# Refining a nanobody against a bacterial SnoaL-like protein

The surface this nanobody comes to cover is a patchwork: one side of a helix, a few strand residues and the loops nearby, with aromatic and aliphatic side chains among acidic and small polar ones. It belongs to a bacterial SnoaL-like domain-containing protein.

Target sequence: MADATTADVQHAIDALIRAFGEHDTAAYFEAFSPDATFVFYTHPVPLPSRDAYRALWTEWESDGFRVLACRSSEQCVTFPAPDVAVLTHRVGTTVRDSTGTVELDERETILFRRRDDSGWIAVHEHLSPQSGPAV

Starting nanobody: QVQLVESGGGLVQPGGSLRLSCAASRSVFGIYEMGWYRQAPGKERESVASHLNDGSTNYADSVKGRFTISRDNAKNTVYLQMNSLKPEDTAVYYCTTIKLLNQKRSWGQGTQVTVSS

Folding the sequences together gives this model.
């Protein structure tokens, strides 16, 4: 039978993916702790906080950036500690900006930490290309 | 919609140094390479140096050991430190980026570097 902890983490995962795929900025950023950190191949430096990522996202939006769809597959959730969950998954993301629309095939790791209730919050995201960008 | 603004070009004697700067007007999604190309009179545009998001760098053989590319991400700026300049380095230098979304290069307007004896 499914573990209640696993179901709680799955709810947090689903909410984050849905918010991102709908480009729901408020809901998406609420899924992360203020001290969350981010490593994105689409940006040249690690981001040290949620606010740093939010500021970057806003700059992307000023160039027309929008997420049009996000499809998660090959999910694997592990618990290296009772209050820490690790998601790895494959992500098919459709994004656009002022120059066009592209579909990205990506690999993503998201770390979640348990809150004091049944909730889980994302604390780190690492994003890489699944196939590597064409040169 | 990203504008690349070069600065730092000019006239310099052989053996001299210049530092080129290229500021991006804003952060845009999907830029994974910034770099420099140059075009001398009557020649095709050629790659000089590039800096990727993973920190790796590439240089044309003709500038290795003399030019250094670096990036200041707080300022959205890439630099080209050019030392031991030679007359054959005379060219218009262009800042350039590649975006994931269209995988096409975007170009600055260029800055003239002239090395005259």
């Amino acid at each position: 039978m499914a573990d209640a902890t696993t179901a709680d983490v799955q709810h947090a995962i689903d909410a984050l993916i849905r918010a991102f795929g709908e480009h729901d900025t408020a809901a998406y950023f609420e899924a992360f702790s203020p001290d969350a950190t981010f490593v994105f191949y689409t940006h040249p430096v690690p981001l040290p906080s949620r606010d740093a990522y939010r500021a970057l996202w806003t700059e992307w939006e000023s160039d027309g950036f929008r997420v049009l769809a996000c499809r998660s597959s090959e999910q694997c959730v592990t618990f290296p500690a009772p209050d820490v969950a690790v998601l790895t998954h494959r992500v098919g993301t459709t994004v656009r900006d002022s120059t066009g629309t592209v579909e990205l095939d990506e690999r993503e790791t998201i770390l979640f930490r348990r809150r004091d209730d049944s909730g889980w919050i994302a604390v780190h995201e690492h994003l890489s290309p699944q196939s590597g960008p064409a040169v | 919609q990203v504008q690349l603004v070069e600065s730092g070009g000019g006239l310099v004697q052989p053996g001299g140094s210049l530092r080129l700067s290229c500021a991006a007007s804003r952060s845009v999604f999907g830029i994974y390479e910034m770099g420099w190309y140059r075009q001398a009179p009557g020649k095709e545009r050629e790659s000089v140096a590039s800096h990727l998001n993973d920190g790796s760098t590439n240089y044309a053989d003709s500038v290795k050991g003399r030019f250094t590319i670096s990036r200041d991400n707080a300022k959205n700026t890439v630099y080209l430190q050019m030392n031991s300049l030679k007359p054959e380095d005379t060219a218009v230098y262009y800042c350039t980026t590649i975006k994931l979304l269209n995988q096409k290069r975007s170009w600055g307007q260029g800055t003239q570097v002239t090395v005259s004896s």

Residues are numbered sequentially along each chain, without an antibody numbering scheme. Every structure here, and every verdict on whether an edit helps, hurts or leaves binding alone, comes from computation rather than measurement. Each round edits the current lead, the best design so far, and is compared with it. At first that is the starting nanobody, which cannot be placed reliably on the target.

## Round 1: G30T and N53T

With G30T in CDR1 and N53T in CDR2, computed binding goes down. Threonine restricts the backbone more than glycine and has a shorter polar reach than asparagine. Neither design has a dependable position on the target, so contacts cannot explain the drop, and both edits are discarded.

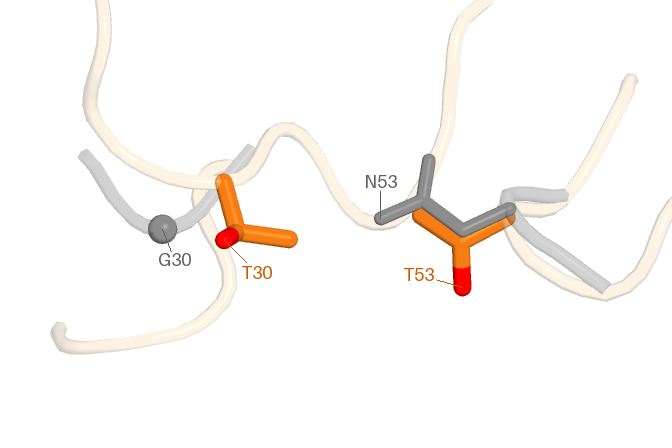
G30T and N53T, with the old binder laid onto the new pose, old side chains gray and new ones orange; target residues, blue in close-ups, are too distant to draw here. Dashes in these pictures mark polar contacts in a single prediction; the description keeps to bonds found in a majority of the models.

## Round 2: N102T

N102T in CDR3 leaves computed binding about where it was. One small polar side chain replaces another, and the placement remains uncertain. The starting nanobody stays the current lead.

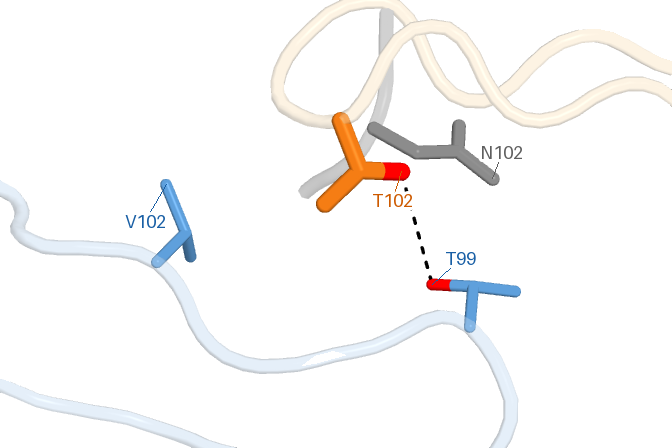
N102T, with target residues T99 and V102.

## Round 3: S56T, Q103K and R105E

Computed binding goes up when S56T in CDR2 joins Q103K and R105E in CDR3. The nanobody now has a defined pose, yet none of the new side chains keeps a steady contact with the target. The effect may be indirect, perhaps through the altered charges shaping CDR3, and this round cannot apportion the credit. All three edits enter the current lead.

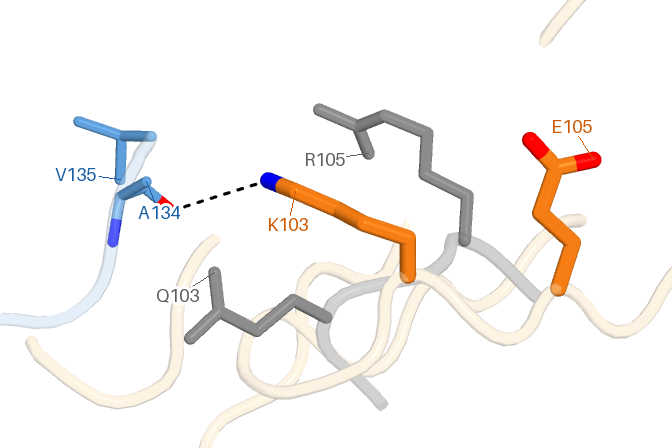
Q103K and R105E, with target residues A134 and V135.

## Round 4: S27N and F29Y

The CDR1 pair S27N and F29Y leaves computed binding essentially unchanged. Like the serine before it, N27 hydrogen-bonds to target E59, including through the backbone, and it also rests against target L56 and E59. Y29 occupies the same largely hydrophobic patch as F29, formed by target T42, W60, F65, V95 and L104. These conservative swaps largely preserve the contacts, and neither is kept.

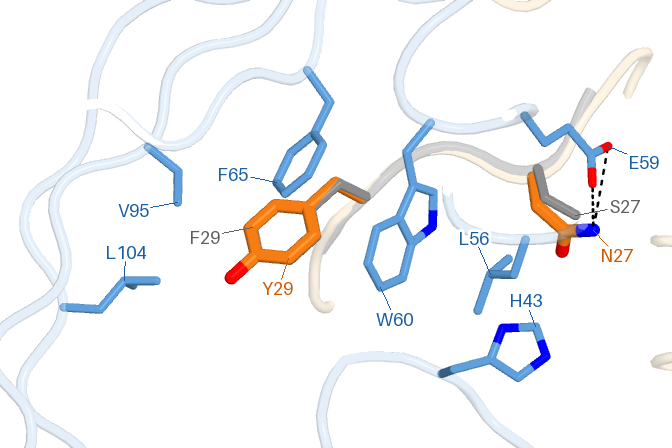
S27N and F29Y, with target residues including E59, W60, F65 and L104.

## Round 5: N53I and K99N

N53I in CDR2 and K99N in CDR3 send computed binding sharply down. In the current lead, N53 lies against target P44, while K99 forms a salt bridge with target D97 and both touches and hydrogen-bonds to target T99. The variant has no reliable pose. Either the hydrophobic isoleucine or the lost charge could contribute, and the pair is dropped.

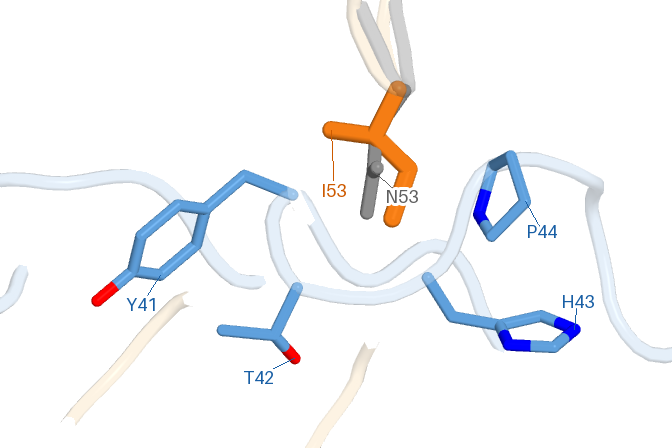
N53I, with the variant laid onto the earlier pose beside target Y41, T42, H43 and P44.

## Round 6: K103Q

K103Q restores the original CDR3 glutamine, and computed binding goes down steeply. The pose becomes uncertain even though K103 has no lasting target contact to lose. This isolates one edit from round 3 and shows that the lysine matters in this design, though the contacts do not say why. K103 stays.

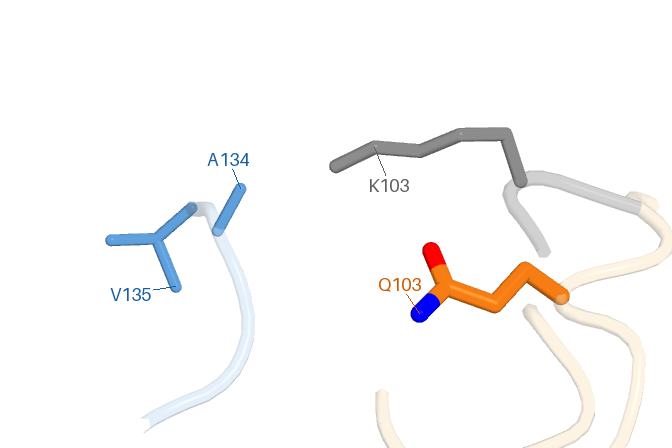
K103Q, with the variant laid onto the earlier pose beside target A134 and V135.

## Round 7: K99S

Computed binding goes down with K99S in CDR3. Serine is short and neutral, so it cannot reproduce the salt bridge to target D97, and the variant has no settled placement. Losing that bridge and the contacts with target T99 may contribute, although this need not make lysine necessary in every setting. The current lead stands.

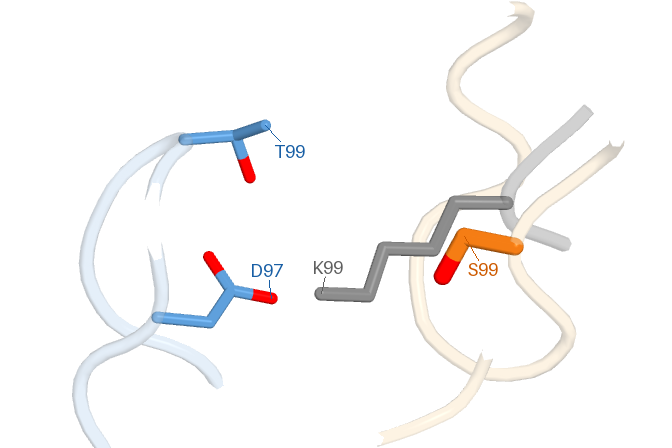
K99S, with target residues D97 and T99.

## Round 8: S27D and G30Y

Combining S27D and G30Y in CDR1 takes computed binding far down, and the pose is no longer trustworthy. S27 hydrogen-bonds to target E59, so aspartate there would bring two negative charges together. G30 only grazes target T42, and a tyrosine may be too bulky for that spot. Either explanation could hold, and neither edit is kept.

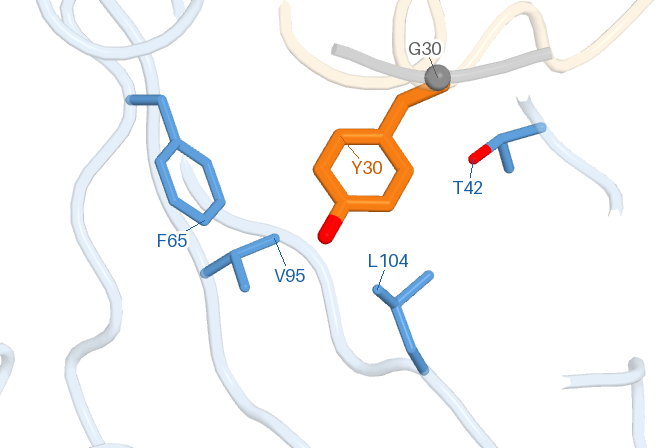
G30Y, with target residues T42, F65, V95 and L104.

## Round 9: F29Y and K99N

When F29Y in CDR1 is paired with K99N in CDR3, computed binding goes up. Y29 keeps the phenylalanine's contacts with target T42, W60, F65, V95 and L104, while N99 gives up the lysine's hold on target D97 and T99. Elsewhere, binder I31 gains contact with target T42 and binder N53 leaves target P44, suggesting a small repositioning.

These contacts do not readily explain the gain, but the salt bridge is evidently dispensable here. Both edits have appeared before with other partners and no benefit, so context matters. The pair joins the current lead.

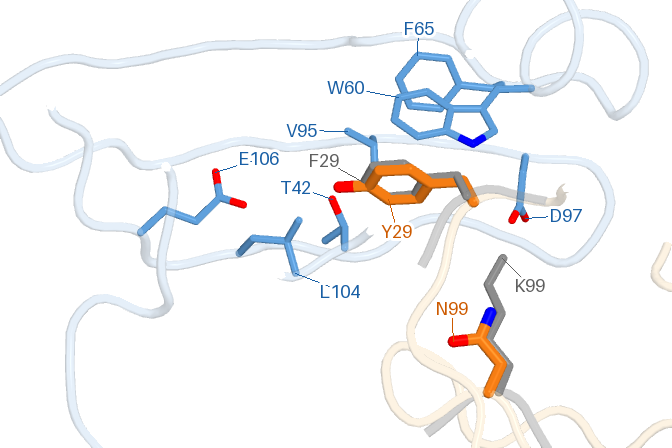
F29Y and K99N, with target residues including W60, F65, V95 and D97.

## Round 10: Y29F

Reverting the CDR1 tyrosine with Y29F makes computed binding go down. The ring touches the same five target residues, and binder N102 even gains a hydrogen bond to target D97. Since the two side chains differ only by a hydroxyl, that group appears to help alongside N99, although the contacts do not reveal how. Y29 is retained.

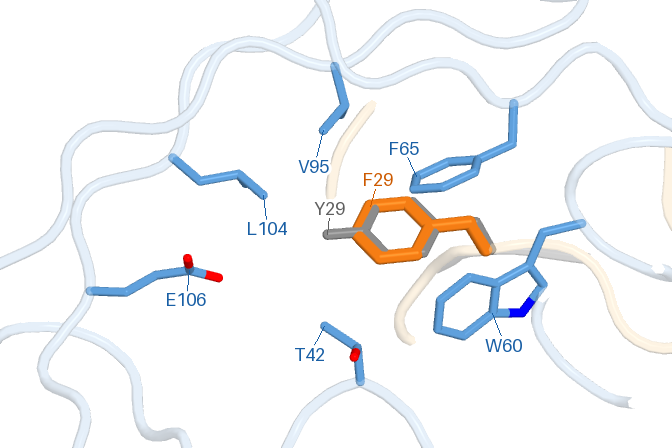
Y29F, with target residues including T42, W60, F65 and V95.

## Round 11: R26N

With R26N in CDR1, computed binding goes up. The arginine makes a hydrogen bond to target S62. The shorter asparagine instead nestles against L56 and E59 of the target helix, hydrogen-bonding to E59 through both side chain and backbone.

The loop also sits differently. Binder V28 now lies against target W60, F65 and D97, while binder Y29 rests on target V95, R96, D97 and V102 and hydrogen-bonds to the backbone of target V95, D97 and G100. The gain may reflect this whole rearrangement, and the variant becomes the current lead.

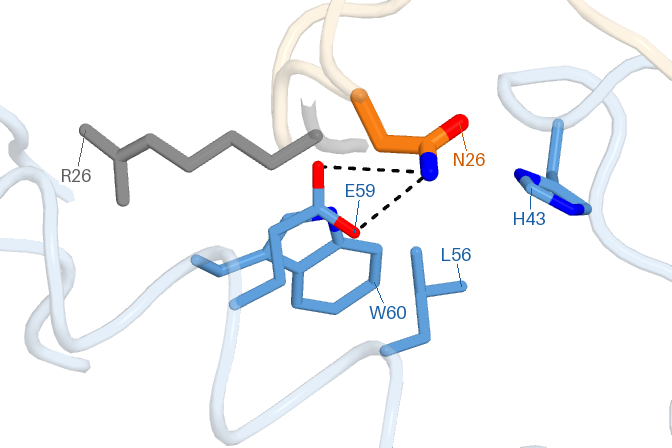
R26N, with the old binder laid onto the new pose beside target H43, L56, E59 and W60.

## Round 12: V28Y, Y29N and L100I

V28Y and Y29N in CDR1, together with L100I in CDR3, drive computed binding far down. The edits enlarge the valine beside target W60 and F65, remove the ring lying on target V95 and V102, and reshape the leucine against target Y41 and T42. No dependable pose remains. With three contact points altered together, none can be singled out, and all three edits are rejected.

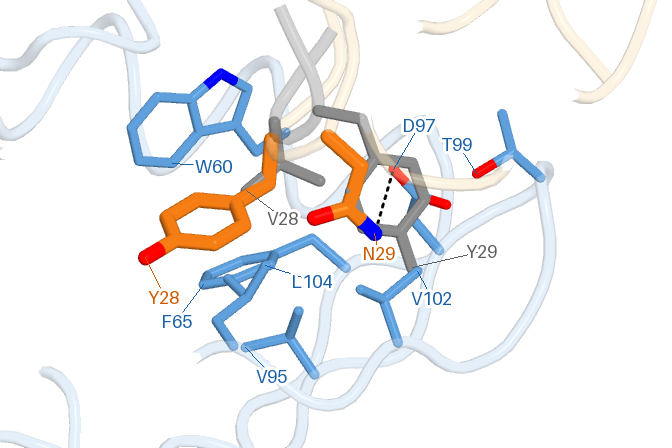
V28Y and Y29N, with target residues including W60, F65, V95 and D97.

## Round 13: V28M and Y29K

Computed binding goes down heavily with V28M and Y29K in CDR1, and the placement becomes unreliable. Methionine is hydrophobic but longer and more flexible than the valine by target W60 and F65. Lysine could in principle pair with target D97, but it lacks the tyrosine's flat ring. Shape may matter more than charge here, and the current lead holds.

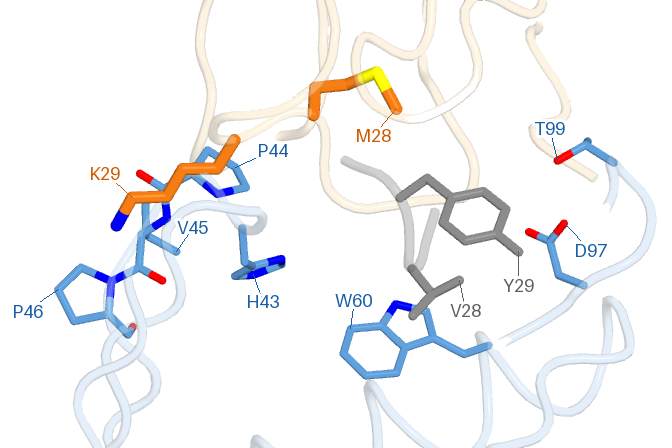
V28M and Y29K, with the variant laid onto the earlier pose near target residues including P44, W60 and D97.

## Round 14: V28T and Y29H

For V28T and Y29H in CDR1, computed binding goes down by a wide margin, with no well-defined pose. Threonine has valine's shape but brings a hydroxyl toward target W60 and F65. Histidine keeps a ring but may not reach the target backbone as tyrosine does. Polarity or reach could be responsible, and the pair is set aside.

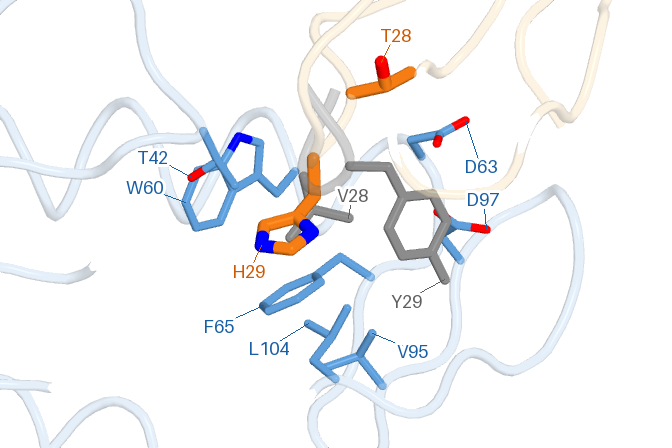
V28T and Y29H, with target residues including W60, F65, V95 and D97.

## Round 15: L100S

L100S in CDR3 brings computed binding down sharply. The leucine lies against target Y41 and T42, whereas the serine variant cannot be placed with confidence. A small polar side chain probably cannot supply that hydrophobic contact, so L100 stays.

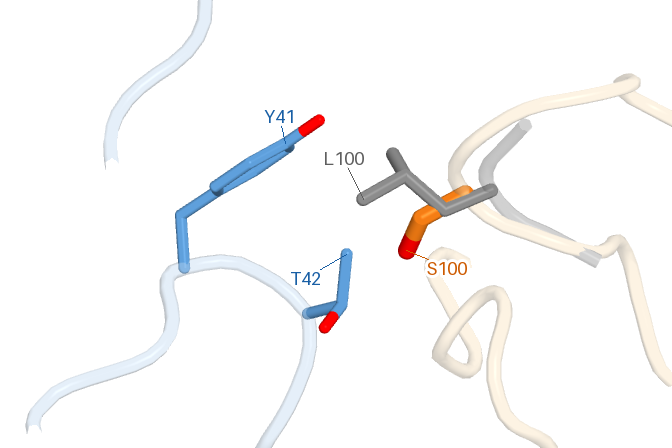
L100S, with target residues Y41 and T42.

## Round 16: L101Y

After L101Y in CDR3, computed binding goes a long way down and the pose is uncertain. The leucine fits against target T42 and L104, where a longer, rigid ring with a polar tip may not be accommodated. The edit is discarded.

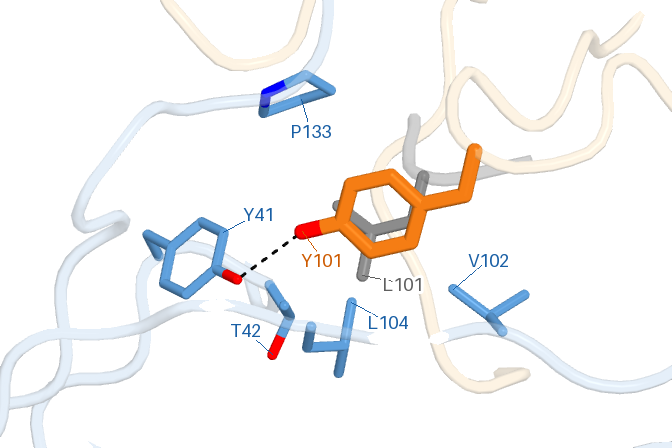
L101Y, with target residues including T42, V102 and L104.

## What this target wants from a binder

The best design is the lead from round 11, carrying R26N, F29Y, S56T, K99N, Q103K and R105E. Its computed binding is far above that of the start, and its interface is predicted with confidence.

Final nanobody: QVQLVESGGGLVQPGGSLRLSCAASNSVYGIYEMGWYRQAPGKERESVASHLNDGTTNYADSVKGRFTISRDNAKNTVYLQMNSLKPEDTAVYYCTTINLLNKKESWGQGTQVTVSS

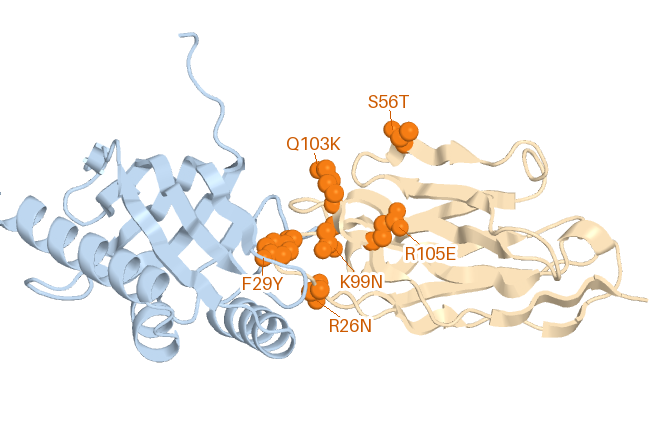
The final complex, with the target pale blue, the binder pale orange and side chains that differ from the start as orange spheres.

The predictions favor an interface carried by CDR1 and CDR3. In CDR1, they favor asparagine at 26 to hydrogen-bond with target E59, a compact hydrophobic valine at 28 against target W60 and F65, and tyrosine at 29 for both ring contact and backbone hydrogen bonds around target V95 to V102. The case for valine is less direct, since it was only ever changed together with Y29.

In CDR3, they favor leucines at 100 and 101 against target Y41, T42 and L104, and lysine at 103 despite its lack of steady contact. Around this core, binder N102 and K104 meet target T99, while in the framework Q1 makes backbone hydrogen bonds with target D63 and S98, and N73 touches target P44.

The predictions argue against serine at binder position 100, tyrosine at 101, and replacing V28 and Y29 together. More tentatively, they discourage an acid facing target E59 or bulk at binder position 30. A salt bridge to target D97 is optional, as the best design does without one.